User: The target is a DUF1840 domain-containing protein from Betaproteobacteria. Its site spans helical stretches around positions 20–28 and 50–64, plus nearby loops. The binder is a nanobody, numbered sequentially along its chain.

Target: MAMIYEFRSRATGSVVMTAKIAERMLGIIGKPAGPQGIITVAQLPDALEHLRAAIADERRARDEARQASREASRTATDAGHRPASGDHDEDDTARGDAIPLESRALPLIEMFERSLAAKRDITWGV

Starting nanobody: EVQLVESGGGVVQPGGSLRLSCVASRIISRYSPMAWYRQTPGNQRDWLATIFGSGTATYADSVKGRFTVSRDNAKNTVYLQMNSLRPEDTALYYCRDLFYDYWGQGTLVTVSS

Predicted complex (target, then binder):
């Protein structure tokens, strides 16, 4: 069945993802998921903006987690104890997927950038 | 273990309004891209709207102009304001954390003629 998506553009090679990851990316981009679809050249600037906004959100989340860990360590040090493992729990718990969003989105971002420059649509399922 | 809980569903007349809420159990959801979906029996969940940590929002064509998504990061809550409701808007409505890929359990909206 539709266990994978293959995003295609005449400007570059294909980008392949599992359906689970692709459907998340399409929700971020603002496009319906499904067995086939298109992101037009006119839609690519907004699609890129949305992917970049999601990455900025991830960076903000990481910075907040890092700051919270730093505060916990300082508080524990003031009480005469060192934290045993605080950093890992927040990072692992904060993500439903161990791989960062930025890493999963990078191939699409590159495809969208090249496709926008070459004025080529992105399609899947066709 | 993030939990998302939707509320605010109910029965309304065509042309009516409802405001759905989605409360997240942990602070991390306040800066995740959050989305609303809906599902009718026998169909896949349809994407409706996404709101980013910045407050920027995007909408499916079928709801643009009628639905507004917003967020209150201090309360870890995302809202969906639904106006000019139609019978075809009858569905289970779900919120989703697109960064952590968590779903809520859904809240039922019925628009009865």
């Amino acid at each position: 069945m539709a266990m994978i998506y293959e995003f295609r553009s005449r400007a570059t090679g294909s980008v392949v993802m599992t359906a689970k990851i692709a459907e998340r990316m399409l929700g971020i981009i603002g496009k319906p998921a499904g067995p086939q679809g298109i992101i037009t050249v006119a839609q690519l600037p907004d699609a890129l903006e949305h992917l970049r906004a999601a990455i900025a959100d991830e960076r903000r989340a990481r910075d907040e987690a890092r700051q919270a860990s730093r505060e916990a360590s300082r508080t524990a040090t003031d009480a005469g104890h060192r934290p045993a493992s605080g950093d890992h729990d927040e990072d692992d718990t904060a993500r439903g997927d161990a791989i960062p969003l930025e890493s999963r989105a990078l191939p699409l971002i590159e495809m969208f950038e090249r496709s926008l420059a070459a004025k080529r649509d992105i399609t899947w399922g066709v | 273990e993030v939990q998302l809980v939707e509320s605010g569903g109910g029965v309304v007349q065509p042309g009516g309004s409802l405001r759905l809420s989605c409360v997240a159990s942990r602070i991390i959801s306040r800066y995740s891209p959050m989305a609303w979906y809906r599902q009718t029996p026998g169909n896949q969940r349809d994407w409706l709207a996404t709101i980013f940590g910045s407050g920027t929002a995007t909408y499916a064509d079928s709801v643009k102009g009628r639905f507004t998504v917003s967020r209150d990061n201090a309360k870890n809550t995302v809202y969906l304001q639904m106006n000019s409701l139609r019978p075809e808007d009858t569905a289970l409505y779900y919120c989703r954390d697109l960064f952590y890929d968590y779903w809520g359990q859904g809240t039922l909206v019925t628009v009865s003629s």

Does R96A/Y100Q in the nanobody's CDR3 improve predicted binding?

Advisor: Yes, predicted binding improves greatly. All structures and outcomes here come from computation and are untested by experiment. R96 rests against the target's R24, whereas A96 makes no lasting contact. Y100 lies against target A94, while Q100 only grazes target R95. Removing a positive charge beside R24 may help, but neither mutation is tested alone. This design becomes the reference.

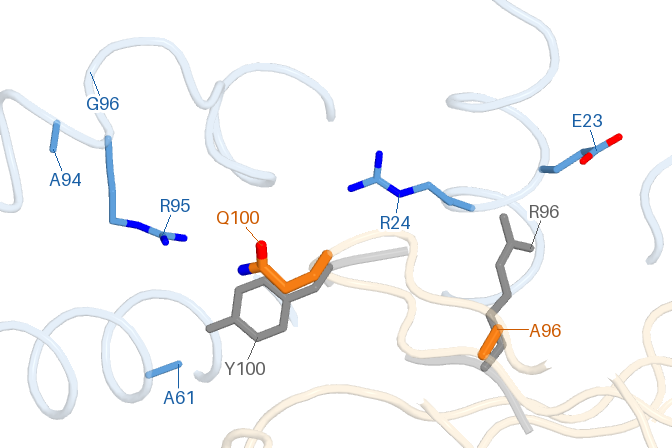
R96A/Y100Q near target R24, A94 and R95, with old side chains gray, new ones orange and target residues blue. Each close-up shows one of several predicted models, with close polar atoms joined by dashes; the text counts only contacts that most of the models share.

User: Should I expect T50H/F99R to boost binding?

Advisor: No, expect a steep decline, with no reliable pose. In CDR2, T50 hydrogen-bonds to the target's G27 backbone. In CDR3, F99 bonds through its backbone to target R24 and covers A54, D57, E58 and L101. Histidine may crowd the first spot, or arginine may poorly replace the flat ring.

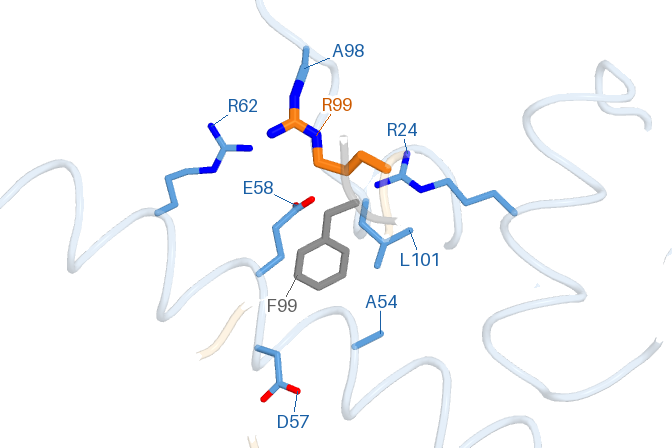
F99R with target R24, A54, D57, E58 and L101.

User: Is F52H predicted to retain less affinity than the reference?

Advisor: No, it is predicted to hold more. In CDR2, F52 touches the target's I28 and H50; histidine keeps only I28, while binder D101 gains contact with target K20. These contacts don't clearly explain the gain. F52H joins the reference.

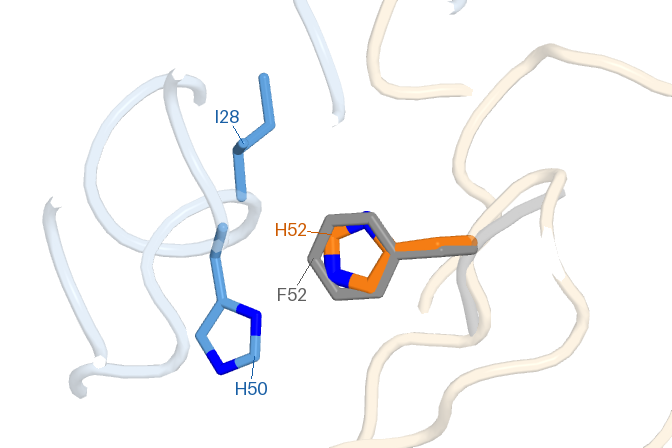
F52H with target I28 and H50.

User: Is it fair to say P33V outperforms the reference?

Advisor: No, predicted performance is on par. In CDR1, proline brushes the target's I28, while valine settles against A54. Binder H52 gains target H50, but binder D101 loses target K20, perhaps an even trade. The reference keeps proline.

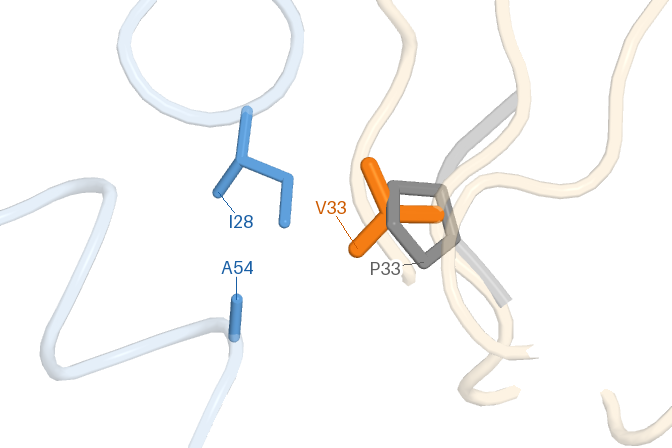
P33V with target I28 and A54.

User: Would S32N/P33V/H52F be expected to bind less well?

Advisor: No, better binding is predicted. N32 skims the target's A61, where serine has no steady contact. V33 meets target A54 and D57, and the restored F52 spreads across I28, H50, A53 and A54. The binder's G53 backbone also bonds to target D57. Since valine alone is neutral and histidine earlier beats phenylalanine, the benefit probably depends on the combination. This is the new reference.

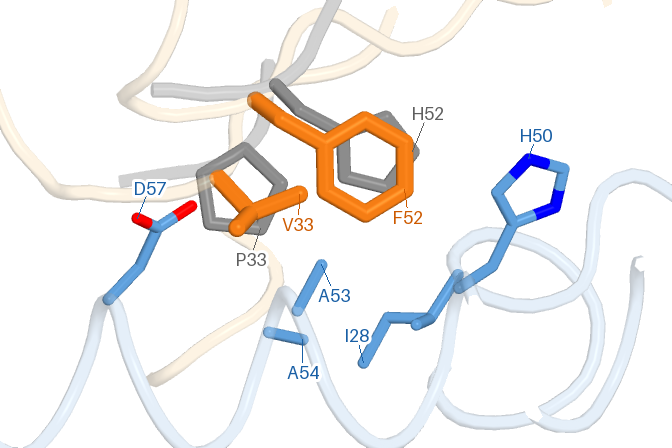
H52F/P33V with target I28, H50, A53, A54 and D57.

User: Following L98Y, how does the binder compare?

Advisor: It is predicted to bind far worse. In CDR3, L98 fits against the target's G27 and I28 and makes a backbone hydrogen bond to R24. Tyrosine yields no dependable pose, suggesting too little room for its ring against this helix.

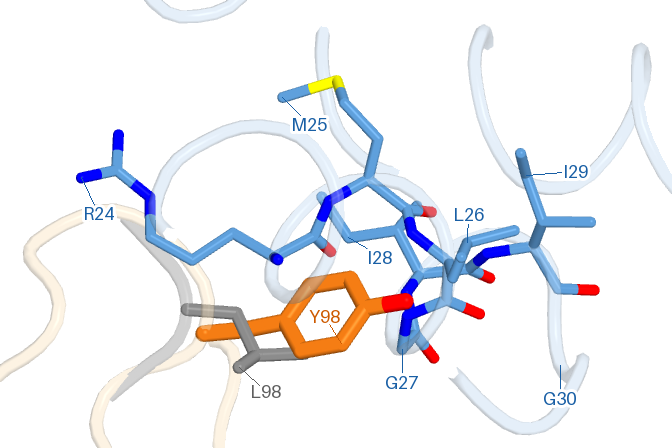
L98Y overlaid on the reference pose, with target R24, G27 and I28.

User: Does Y31R/F52W/S54R improve modelled binding?

Advisor: No, it makes predicted binding much worse. In CDR1, Y31 lies along the target's D57, R60, A61 and E64; arginine offers only a salt bridge to E64. W52 hydrogen-bonds to target H50 and the I28 backbone but leaves A53 and A54. R54 loses serine's light touch on target D57. The new polar bonds apparently cannot replace the lost packing.

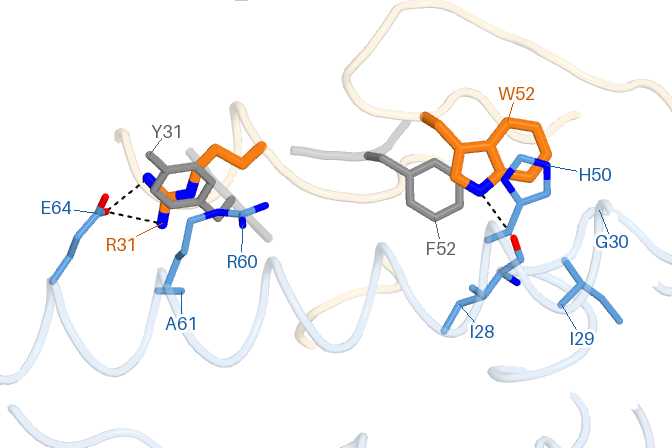
F52W/Y31R with target I28, H50, R60, A61 and E64.

User: Should I expect a boost from N32R/V33I/G53N?

Advisor: No, expect a decline. R32 loses the faint contact with the target's A61, I33 keeps A54 but not D57, and N53 gives up glycine's backbone bond to D57. Larger side chains may hold the loops away from that aspartate.

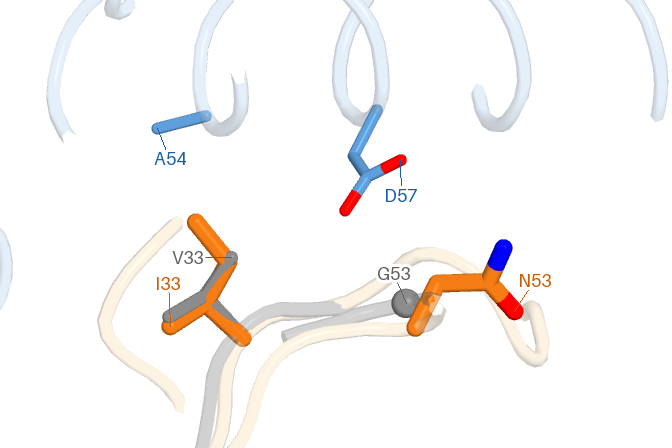
V33I/G53N with target A54 and D57.

User: Does L98F/F99S retain less predicted affinity?

Advisor: Yes, far less is predicted, and the pose is uncertain. Phenylalanine may crowd the target's G27 and I28, as tyrosine seems to, while serine is probably too small to cover D57, E58 and L101.

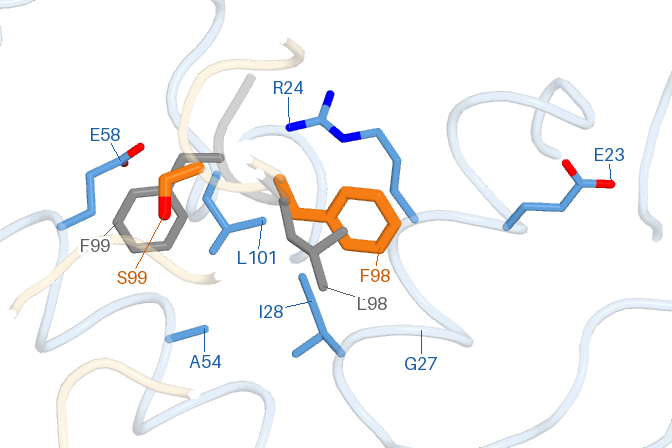
L98F/F99S with target G27, I28, E58 and L101.

User: Does R26I/F52M outperform the reference?

Advisor: No, it underperforms badly in the prediction, with no trustworthy pose. In CDR1, R26 has no stable target contact, so suspicion falls on swapping F52's rigid ring for flexible methionine over the target's I28, H50, A53 and A54. That remains an inference.

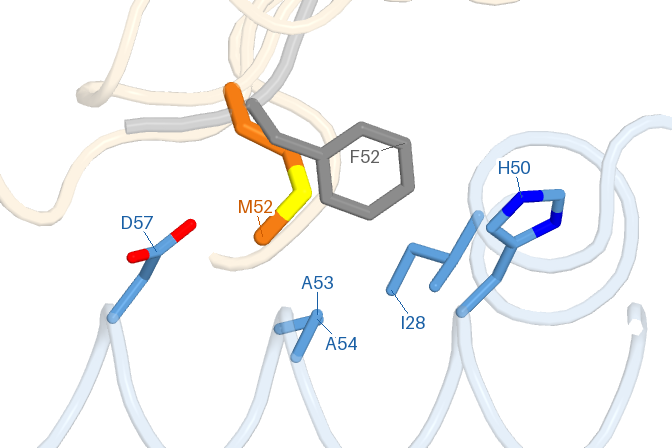
F52M overlaid on the reference pose, with target I28, H50, A53 and A54.

User: Is weaker binding predicted for F52P/F99K/D101G?

Advisor: Yes, much weaker binding is predicted. P52 abandons phenylalanine's patch and just grazes the target's D57. K99 keeps the backbone bond to target R24 and contact with E58, but loses D57 and L101. G101 forfeits a salt bridge to target K20. New hydrogen bonds from binder S54 to target D57 apparently cannot compensate.

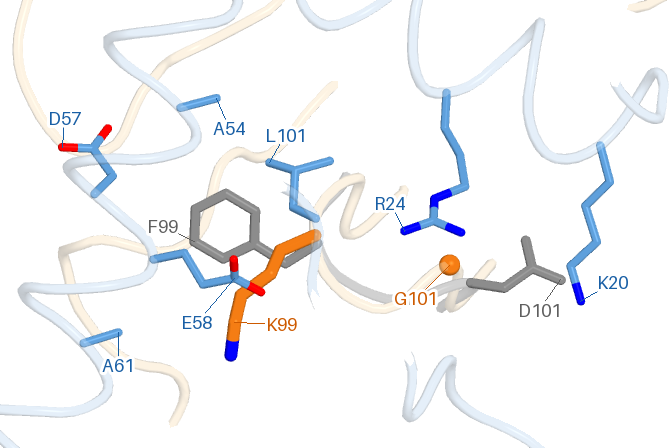
F99K/D101G with target K20, R24, D57, E58 and L101.

User: How does the binder compare following R26G/F99L?

Advisor: It is predicted to bind comparably. Neither arginine nor glycine at 26 engages the target. L99 still lies against target D57 and E58, though it loses L101 and the R24 bond, so another hydrophobic side chain seems workable here. The reference is unchanged.

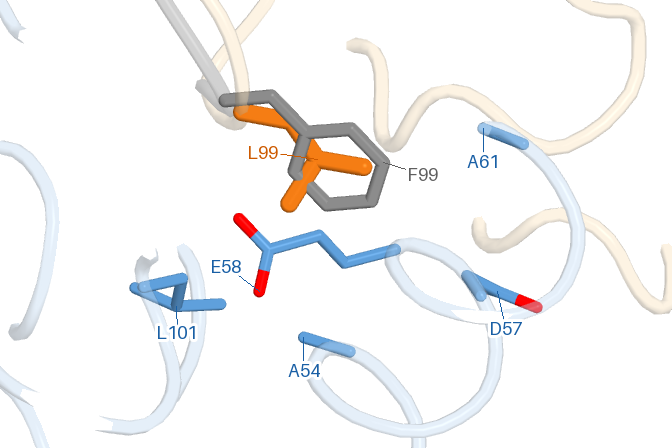
F99L with target D57, E58 and L101.

User: Does Y31K/F52K/L98F improve predicted binding?

Advisor: No, predicted binding is far worse, without a credible pose. Lysines replace both rings lying along the target's helix from H50 to E64, and phenylalanine again replaces the leucine beside target G27. Any of these could be responsible.

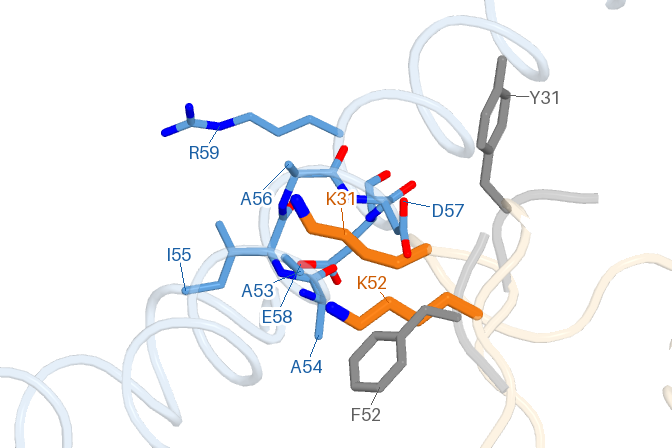
F52K/Y31K overlaid on the reference pose, with target A53, A54 and D57.

User: Should I expect S54I/F99L to boost binding?

Advisor: No, expect a large decline. In CDR2, I54 loses serine's slight contact with the target's D57, and L99 now holds only target E58. Because F99L is tolerated alongside R26G, S54I is the likelier cause, perhaps because a bulky, oily group suits the aspartate's surroundings poorly.

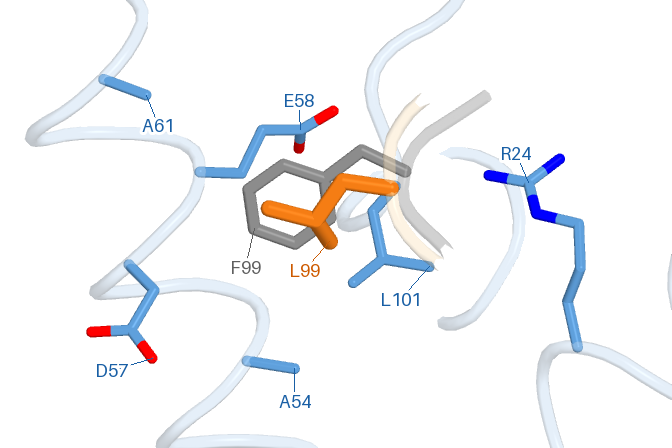
F99L with target R24, D57, E58 and L101.

User: Is R30I/Y31G expected to retain less affinity?

Advisor: Yes, it is predicted to retain far less, and no pose is convincing. In the reference, R30 only brushes the target's E64, whereas Y31 covers D57, R60, A61 and E64. Losing that ring is the more plausible explanation.

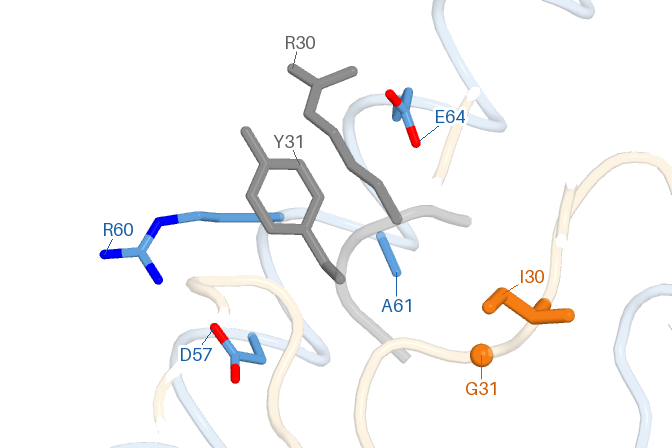
R30I/Y31G overlaid on the reference pose, with target D57, R60, A61 and E64.

User: Is it fair to say L98W/D101P outperforms the reference?

Advisor: No, it is predicted to fall far short, with no settled pose. Tryptophan brings still more bulk to the target's G27 and I28. Proline removes the charge that pairs with target K20 and may distort CDR3.

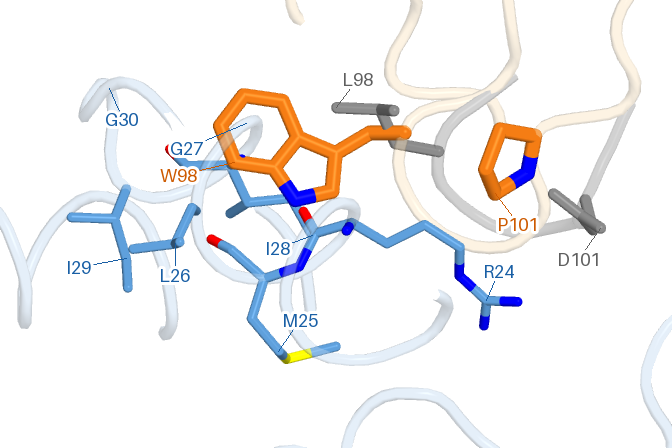
L98W/D101P overlaid on the reference pose, with target R24, G27 and I28.

User: Would R26Y/F99Q/D101T be expected to bind less well?

Advisor: Yes, far weaker binding is predicted, and the pose is unresolved. R26 has no steady contact to lose, but glutamine replaces the ring against the target's D57, E58 and L101, and threonine cannot form the salt bridge to K20. Both losses may contribute.

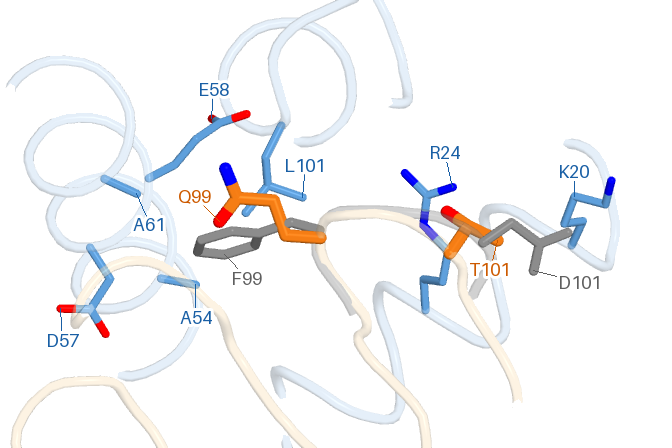
F99Q/D101T overlaid on the reference pose, with target K20, D57, E58 and L101.

User: Which design is best overall?

Advisor: The one carrying S32N/P33V/R96A/Y100Q. It is predicted to bind far better than the start, with a confidently modelled interface.

Final nanobody: EVQLVESGGGVVQPGGSLRLSCVASRIISRYNVMAWYRQTPGNQRDWLATIFGSGTATYADSVKGRFTVSRDNAKNTVYLQMNSLRPEDTALYYCADLFQDYWGQGTLVTVSS

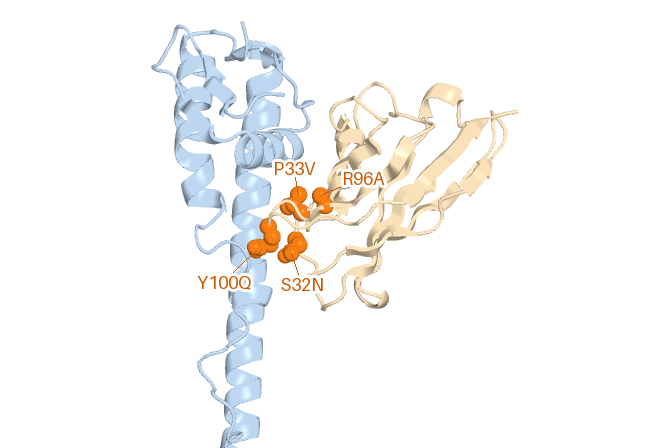
The final complex, with the target pale blue, the binder pale orange and side chains that differ from the start as orange spheres.

User: What does this target want from a binder?

Advisor: The predictions favor hydrophobic packing along its helices: tyrosine at binder position 31 over target D57 to E64, valine at 33 against A54, and leucine at 98 against G27 and I28. Position 52, facing target I28, does best with phenylalanine or histidine, depending on context. Position 99, facing target D57 and E58, favors phenylalanine, with leucine sometimes tolerated.

Polar contacts surround this core. Binder T50 and G53 hydrogen-bond to target G27 and D57, and binder D101 and framework R45 pair with target K20 and E23. The A96/Q100 pair is also favored, with Q100 bonding to the target's D97 backbone.

The predictions disfavor aromatic rings at 98, polar or charged side chains at 99, losing the ring at 31, and added bulk at 53 or 54. Most of these appear only in combined mutations, so their individual effects remain uncertain.